# Interface substitutions in a minibinder against a Flavobacteriaceae phosphohistidine phosphatase

The target was a phosphohistidine phosphatase from Flavobacteriaceae: MNYKILIIVRHAKSSWEHNVSDVERPLKTRGVRDASLIAKEFKSKNYSIDAVYSSPANRALSTCNIFKDILGWSPDLIENDEELYDFSGEQVINFIKNIDNQLETVVIFGHNHALTSIINLMGDKYIDNLPTSGLVVLKFDIDSWKYAKYGQTELIMFPRDYRP

The starting design was a 65-residue minibinder: HDEDDADDADDRRFTKAQIKENLRKPAALLMADDEDEGASGAAAARQRELDEKIARRLPEALERV

Co-folded model of the target and the binder:
């Protein structure tokens, strides 16, 4: 099977109340709760992860760390990449196309509206918006990430669907 | 007030026009010339098929903005 799997996570709900730069904004308590809920639900899907990449923004790294702790990811699996600090999508696409071809299943943590745009262009299902802590899985029948263009939307997980 | 968590402003805000541009530019990038080497025969046909799917997807996504 020659599939590439891209797992897309928007960072959790963050705060503006700390007089810090955008890149430094921390998560809200609700954000931590939502990310934890989604990570636990995602764990039950039993995906095998080859690499994890995060935007260097604190809200993305913090969300990634919540997933790391719940899913048991080794720190060696995780890397930051400036191209994921992108709100429009062009840098994220360039990042995706340059992923090492030995990596079959990759997680990225990033930002809107880049991620919503990418999901709606590169997947076969439409979403109105990727919410904070939202997770989508795209599956591509390709041998190389350079050819990641259009694939199947295999999973959609939004916090509002799992909150009590 | 410093505790303002206004709306869903967790990321950069875009107008509807900017959101549409953030669909068109990525779509163009996805369909950009990526053939050159090995872009003949079956490989080229598959790449054109994928480009056609994105080209169909784009108007549908733009309409929903």
């Amino acid at each position: 099977m020659n599939y590439k799997i891209l797992i897309i996570v928007r960072h959790a709900k963050s705060s503006w109340e700390h007089n810090v730069s955008d890149v430094e904004r921390p998560l809200k308590t609700r954000g931590v709760r939502d990310a934890s809920l989604i990570a636990k639900e995602f764990k039950s899907k039993n995906y095998s992860i080859d690499a994890v990449y995060s935007s260097p923004a604190n809200r993305a790294l913090s969300t990634c760390n919540i997933f790391k702790d719940i899913l048991g990811w080794s720190p060696d699996l995780i890397e930051n990449d400036e191209e994921l600090y992108d709100f429009s999508g062009e840098q994220v696409i360039n990042f995706i196309k340059n992923i090492d071809n030995q990596l079959e299943t990759v997680v990225i943590f990033g930002h809107n509206h880049a991620l919503t745009s990418i999901i709606n262009l590169m997947g076969d299902k439409y979403i109105d918006n990727l919410p904070t802590s939202g997770l989508v899985v795209l599956k591509f029948d390709i041998d190389s990430w350079k050819y990641a263009k259009y694939g199947q939307t295999e999973l959609i997980m939004f916090p509002r669907d799992y909150r009590p | 007030h410093d505790e303002d968590d206004a709306d869903d402003a967790d990321d950069r805000r875009f107008t509807k026009a900017q959101i549409k541009e953030n669909l068109r530019k990525p779509a163009a990038l996805l369909m950009a010339d990526d053939e050159d080497e090995g872009a003949s025969g079956a490989a080229a046909a598959r790449q054109r098929e994928l480009d056609e799917k994105i080209a169909r997807r784009l108007p549908e996504a733009l309409e929903r903005v």

The modelled site had three parts. The binder's acidic helix 1 lay in a basic pocket lined by target Arg10, His11, Lys13, Arg59 and His111. Helix 2 covered a largely nonpolar patch around target Ile93, Leu121 and Met122, and helix 4 ran past target Tyr126, Lys149 and Tyr150.

All structures and binding effects described here were computed, and experiments would be needed to confirm them. Each step was made on, and compared with, the best design so far, called the baseline.

## 1. D4W+L50E+L58M

D4W+L50E+L58M merited attention because it severely impaired predicted binding. In the binder, Asp4 of helix 1 had no stable partner, while on helix 4 Leu50 rested against target Lys149 and Leu58 grazed target Leu121. The variant could not be placed reliably on the target, so the contacts did not reveal which substitution was responsible. The starting design remained the baseline.

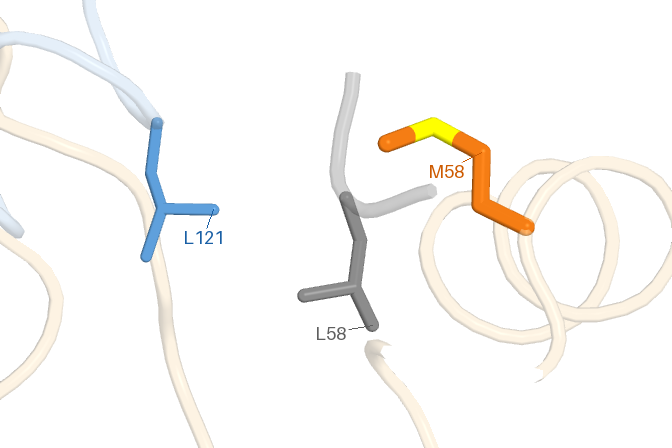
L58M overlaid on the baseline pose, with the old side chain in gray, the new one in orange and target Leu121 in blue. Dashes in these pictures mark polar contacts in a single prediction; some don't hold up in repeat predictions, and the text doesn't count them.

## 2. D11F

The binder received D11F, and the outcome was a decline in predicted binding. Asp11 of helix 1 had formed salt bridges with target Arg10 and Arg59 and hydrogen bonds with target His11, His111 and the Asn112 backbone. No dependable pose emerged for the variant, which was discarded. A rigid aromatic ring was probably hard to accommodate in this polar pocket.

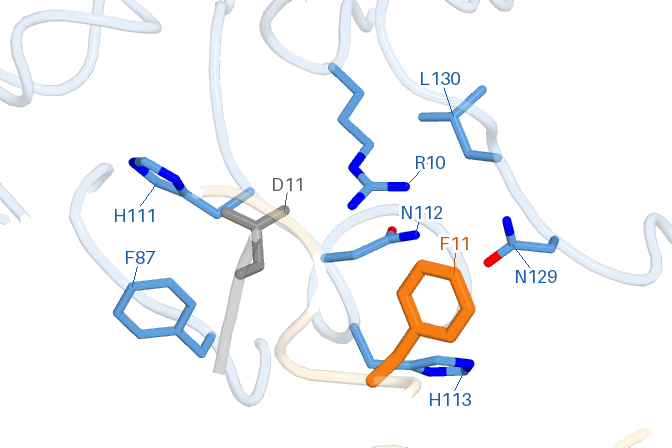
D11F overlaid on the baseline pose, among target Arg10, Phe87, His111 and Asn112.

## 3. Q47L

Q47L, within helix 4 of the binder, favored predicted binding. Gln47 had hydrogen-bonded to target Lys149, whereas leucine lay against both that lysine and target Tyr147. An aromatic ring and the aliphatic stem of a lysine plausibly suited a nonpolar neighbor. Farther away, binder Asp7 gained a salt bridge with target Lys13 and hydrogen bonds with target Arg10 and Thr132. This variant became the baseline.

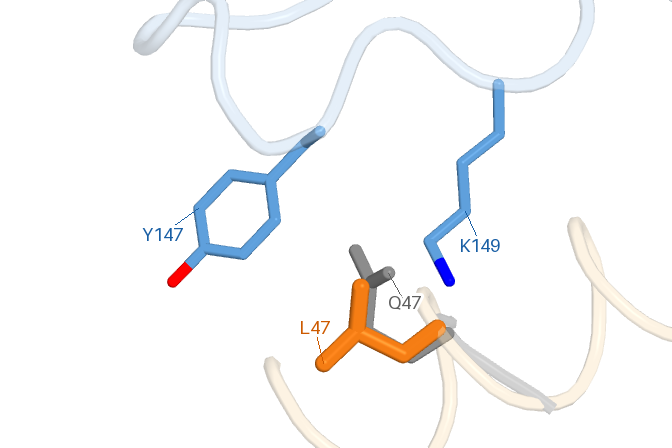
Q47L beside target Tyr147 and Lys149.

## 4. R64H

R64H was of interest because it greatly weakened predicted binding. Binder Arg64, near the end of helix 4, had leaned on target Tyr126, and the histidine variant had no well-defined placement. The shorter side chain may have reached the ring less well, although this peripheral contact hardly explained so large an effect. Arg64 was retained.

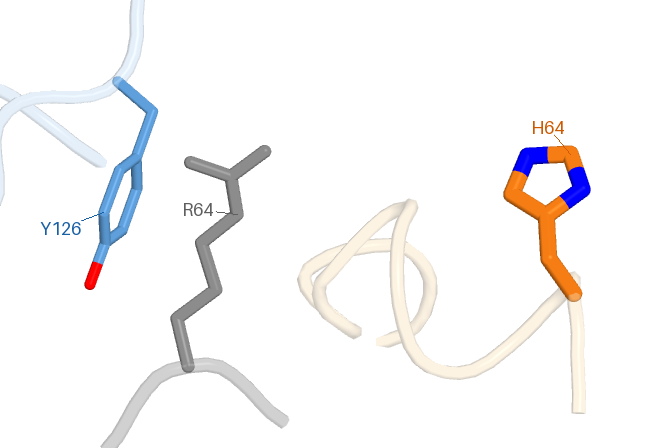
R64H overlaid on the baseline pose, beside target Tyr126.

## 5. D8N+K25R+I54V

The binder was given D8N+K25R+I54V, and the computed outcome was an improvement. On helix 2, Arg25 kept the contact that lysine had made with target Glu90 and added a salt bridge to it. On helix 4, Val54 met target Lys149 as isoleucine had. Binder Asp8 had hydrogen-bonded to target Asn129, whereas Asn8 only brushed that residue and target Arg10. The new ion pair was a plausible contributor, but it was not isolated. All three substitutions were carried forward.

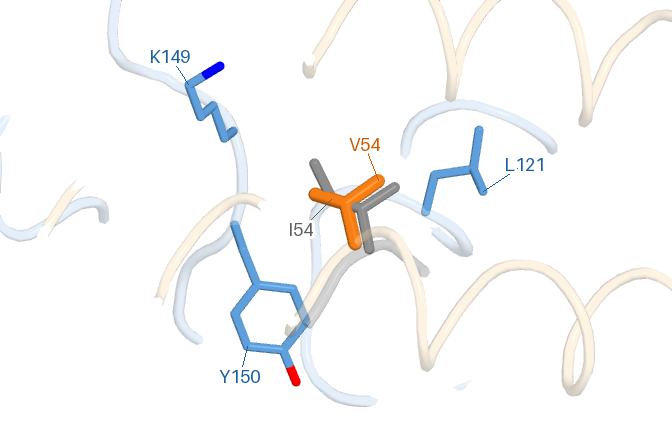
I54V with target Leu121, Lys149 and Tyr150.

## 6. R64H

R64H, repeated in helix 4 of the updated baseline, strongly disfavored predicted binding. Binder Arg64 had still rested on target Tyr126, and its replacement again left the pose uncertain. The substitutions of step 5 had evidently not made histidine tolerable, and the baseline stood.

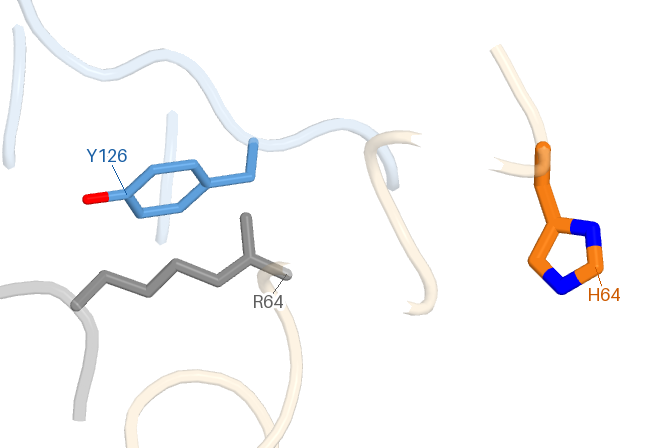
R64H and target Tyr126, with the variant overlaid on the baseline pose.

## 7. D10E+L30Q+L50M

D10E+L30Q+L50M was notable for sharply impairing predicted binding. Binder Asp10 had hydrogen-bonded to target Ser14 and paired with target Arg25. Binder Leu30 had lain against target Ile93 and Met122, and binder Leu50 against target Lys149. Lengthening the acid or placing an amide on the nonpolar patch could each have been costly, but the variant gave no reliable complex to examine. It was not kept.

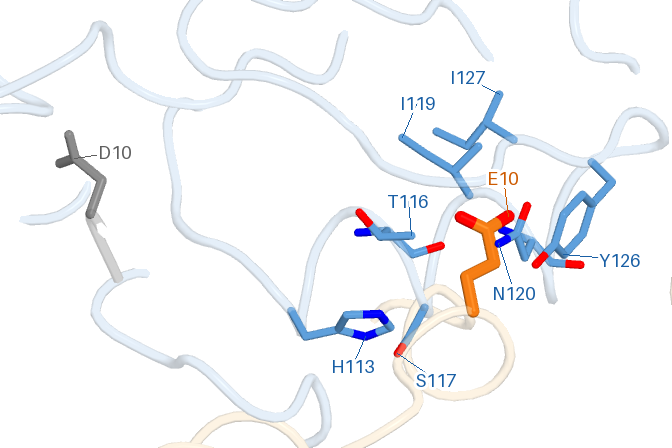
D10E overlaid on the baseline pose, with target His113, Ser117, Asn120 and Tyr126 among the residues drawn.

## 8. P26A

A single substitution, P26A, was made, and the outcome was a large decline in predicted binding. Pro26 of binder helix 2 had sat against target Gly89 and Glu90, while alanine only skimmed target Glu90, Ile93 and Leu121. The pose shifted: binder Phe14 left target His113, and binder Asn22 lost its backbone hydrogen bond to target Ser117. The proline ring may have helped seat the helix in this baseline, which was left unchanged.

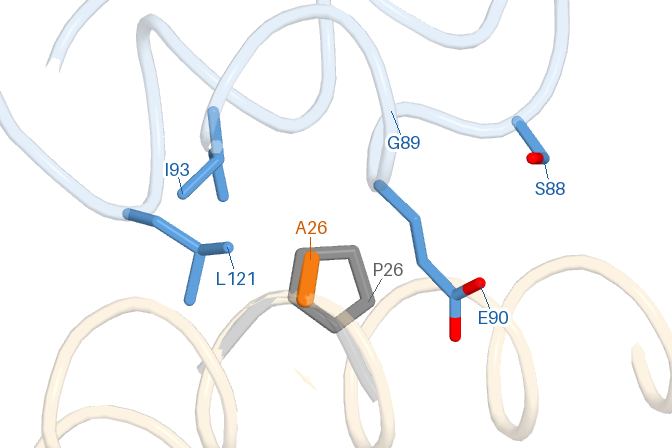
P26A with target Ser88, Gly89, Glu90, Ile93 and Leu121.

## 9. L23Q+E37L+R46L

L23Q+E37L+R46L, spread over binder helices 2, 3 and 4, heavily disfavored predicted binding. In the binder, Leu23 had covered target Ser117 and Leu121, Glu37 had lacked a steady partner, and Arg46 had hydrogen-bonded to the backbone of target Asp141. The variant had no trustworthy pose and was dropped. A polar group facing target Leu121 was one possible cause, inseparable here from the other substitutions.

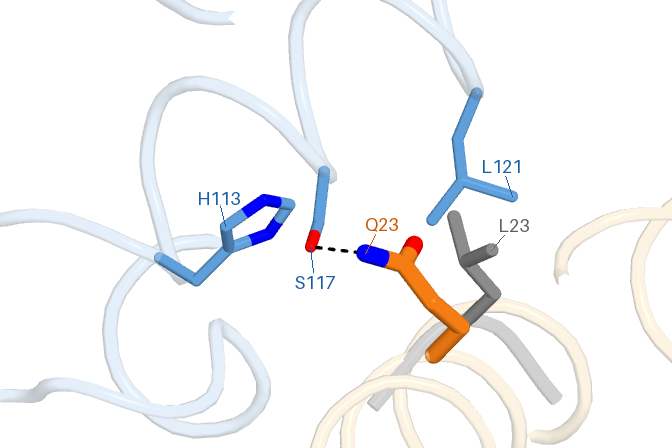
L23Q near target His113, Ser117 and Leu121.

## 10. A6E+P26A+D51N

A6E+P26A+D51N deserved a look because it improved predicted binding. Binder Ala6 had scarcely reached target Lys13, whereas Glu6 made a backbone hydrogen bond to it and a salt bridge with target Arg30. Binder Asn51 replaced the aspartate's salt bridge to target Lys149 with a hydrogen bond, and binder Glu3 gained an ion pair with target Arg163.

Binder Ala26 again gave up the proline's packing and only grazed the target. Since P26A alone had been harmful on the same baseline, one or both of its companions presumably compensated. All three entered the baseline.

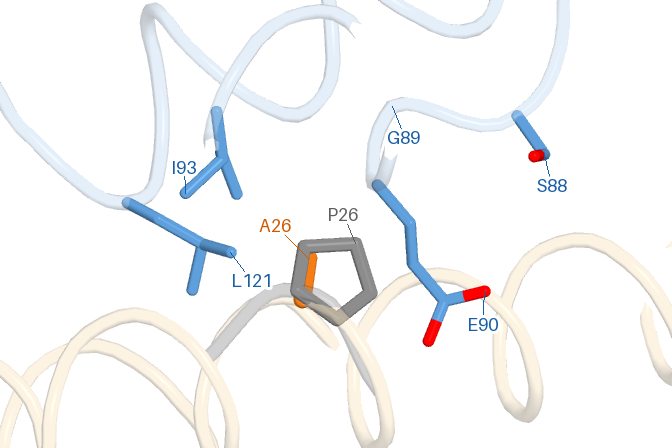
P26A facing target Ser88, Gly89, Glu90, Ile93 and Leu121.

## 11. L30I

L30I was introduced into the binder, and the result was better predicted binding. Like leucine, Ile30 on helix 2 nestled against target Ile93, Leu121 and Met122. It also added packing against target Lys149 and a backbone hydrogen bond to target Lys97, suggesting that the differently branched side chain fitted this patch better. Elsewhere, binder Arg13 engaged target Asp22 and Phe87, although it also approached the like charge of target Arg59. The substitution was kept.

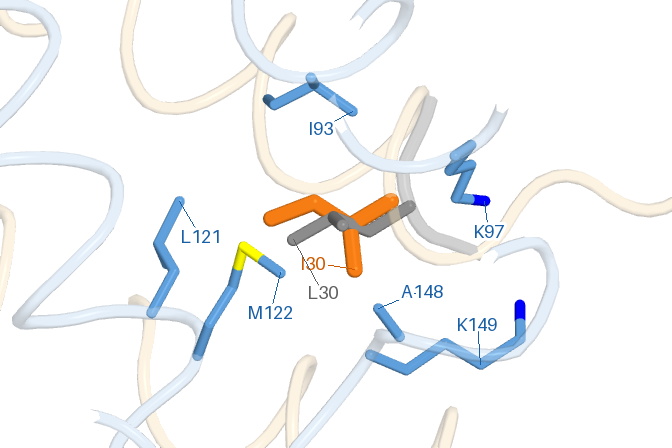
L30I among target Ile93, Lys97, Leu121, Met122 and Lys149.

## 12. D34P+R57K+R64H

D34P+R57K+R64H, in a loop and helix 4 of the binder, had an essentially neutral influence on predicted binding. Pro34 met target Lys146 and Tyr147, where aspartate had made no lasting contact. Binder Arg57 had hydrogen-bonded to the target backbone at Asn120, Gly123 and Lys125, and of these lysine kept only Gly123. Binder His64 stayed on target Tyr126 but lacked the arginine's salt bridge with target Asp128.

R64H was thus tolerated here, perhaps owing to its companions or to the substitutions adopted since step 6. The baseline did not change.

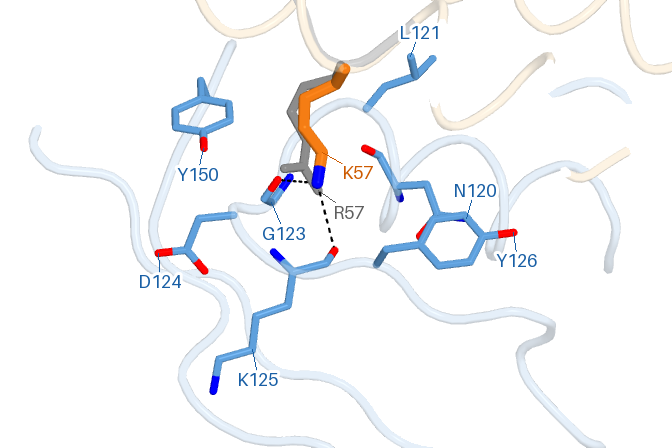
R57K with target Asn120, Gly123, Lys125, Tyr126 and Tyr150.

## 13. R12P

R12P was informative because it left predicted binding about where it had been. Arg12, in the loop after binder helix 1, had no steady partner. Proline settled against target Phe87, while binder Arg13 lost its contacts with target Asp22 and Phe87 and its proximity to target Arg59. One loop residue seemed to stand in for another, and the substitution was not adopted.

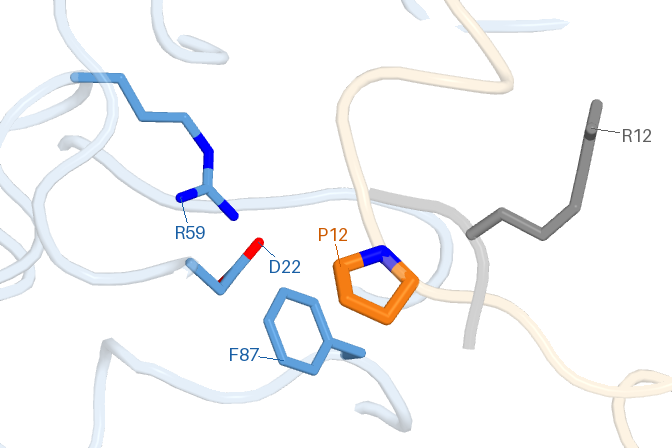
R12P near target Asp22, Arg59 and Phe87.

## 14. F14L+A43L+L50D

The binder received F14L+A43L+L50D, and the computed outcome was no appreciable change. In the loop, Leu14 preserved the phenylalanine's contact with target Phe87 but not that with Ser88. On helix 4, Leu43 reached target Tyr147 from a previously unengaged position, and Asp50 touched target Tyr150 as well as Lys149. Small gains and losses may have cancelled. The baseline was retained.

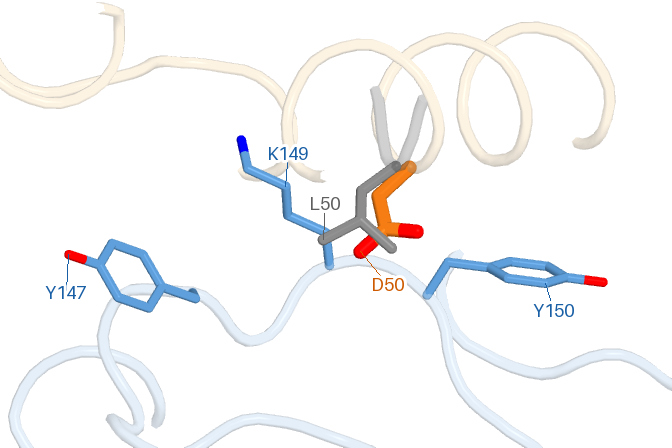
L50D beside target Tyr147, Lys149 and Tyr150.

## 15. D11M+A26V+R57K

D11M+A26V+R57K, within the binding surface, had little influence on predicted binding and was not carried forward. Binder Met11 held none of the aspartate's pocket contacts. Binder Val26 pressed against target Gly89, Glu90, Ile93 and Leu121, a surface alanine had hardly reached, and binder Lys57 this time preserved the arginine's hydrogen bonds.

Fuller packing may have offset the loss in the pocket. In either case Asp11 was dispensable in this combination, so the decline with D11F might have reflected the ring's shape or the earlier baseline as much as the missing charge.

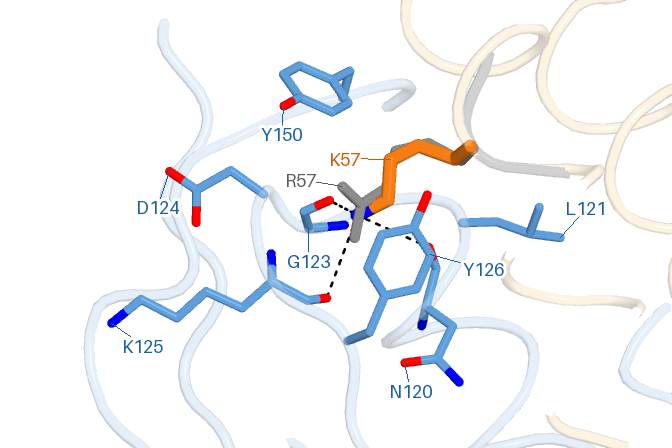
R57K alongside target Asn120, Leu121, Gly123, Lys125 and Tyr126.

## 16. L50D

L50D alone was worth examining because it scarcely moved predicted binding. Binder Asp50 lay against target Lys149, as leucine had, and also against Tyr150, but formed no salt bridge with the lysine. Binder Leu47 gained contact with target Lys149, while binder Leu29 lost a backbone hydrogen bond to target Lys97. Position 50 apparently did not require a hydrophobic residue in this baseline, which kept its leucine.

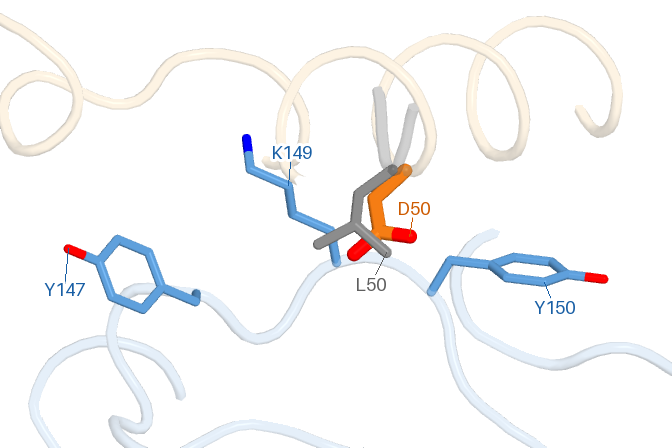
L50D with target Tyr147, Lys149 and Tyr150.

## 17. R13F+F14Y+L23V

R13F+F14Y+L23V was made in the binder, and predicted binding came out about the same. Phe13 had no stable partner, giving up both the arginine's attraction to target Asp22 and its likely repulsion from target Arg59. Binder Tyr14 reproduced the phenylalanine's packing on target Phe87 and Ser88, and binder Val23 kept target Leu121 while losing Ser117. Preserving these nonpolar contacts may have sufficed. The variant was set aside.

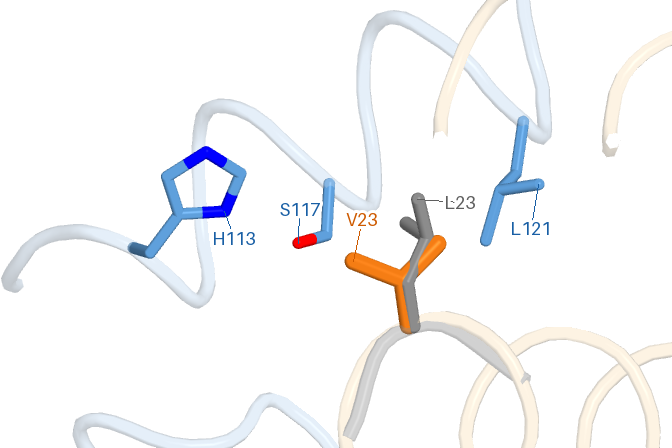
L23V near target His113, Ser117 and Leu121.

## 18. A26L+R57K+A61V

A26L+R57K+A61V, in binder helices 2 and 4, was roughly neutral for predicted binding. Where the alanines had made only glancing contact, Leu26 covered target Ser88, Gly89, Glu90 and Ile93, and Val61 met target Asn120. Binder Lys57 maintained the hydrogen bonds to the target backbone at Asn120, Gly123 and Lys125 but lost touch with Leu121, Asp124 and Tyr126. Added and lost packing possibly balanced, and the baseline stood.

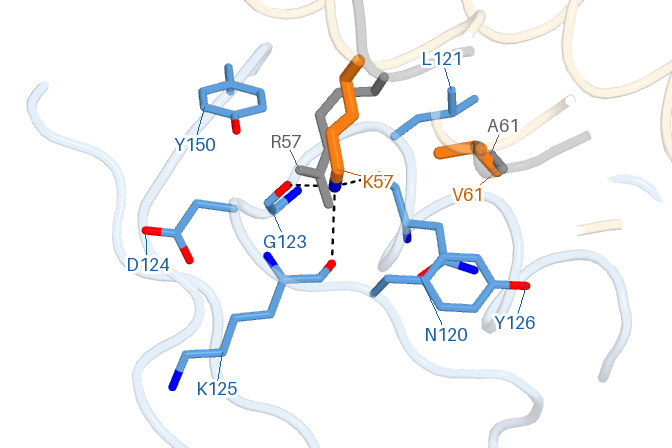
R57K and A61V with target Asn120, Leu121, Gly123, Lys125, Tyr126 and Tyr150.

## The final design and the preferences of the target

The best design was that of step 11, carrying A6E+D8N+K25R+P26A+L30I+Q47L+D51N+I54V. It was predicted to bind far better than the starting design, and its interface was modelled with confidence.

Its sequence was: HDEDDEDNADDRRFTKAQIKENLRRAAALIMADDEDEGASGAAAARLRELNEKVARRLPEALERV

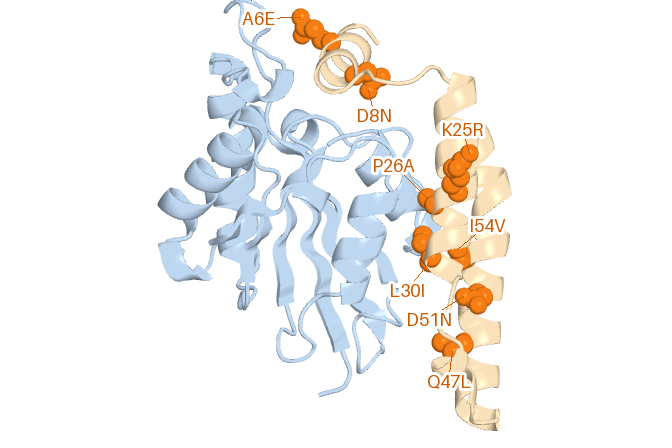
The final complex, with the target in pale blue, the binder in pale orange and the side chains that differ from the start as orange spheres.

The predictions most clearly favored branched hydrophobic side chains at two binder positions, each supported by a single substitution: isoleucine at 30, on target Ile93, Leu121 and Met122, and leucine at 47, on target Tyr147. Binder position 23 accepted leucine or valine against target Leu121, and position 14 accepted phenylalanine, tyrosine or leucine against target Phe87.

For the basic pocket and its rim, the favored design presented an acidic helix 1. Binder Glu3, Glu6 and Asp7 paired with target Arg30, binder Asp10 with target Lys13, and binder Asp11 with target Arg10 and Arg59. On helix 4, position 57 supplied a long hydrogen-bond donor to the target backbone around Gly123, with lysine tolerated for arginine in combinations, while Arg64 engaged target Tyr126 and Asp128. Binder positions 12 and 50 each tolerated a very different side chain.

The predictions argued against phenylalanine at binder position 11 and, less certainly because other substitutions accompanied it, against glutamine at 23 or 30. They also favored caution with P26A and R64H, which were strongly detrimental whenever tried alone and were accommodated only alongside other substitutions.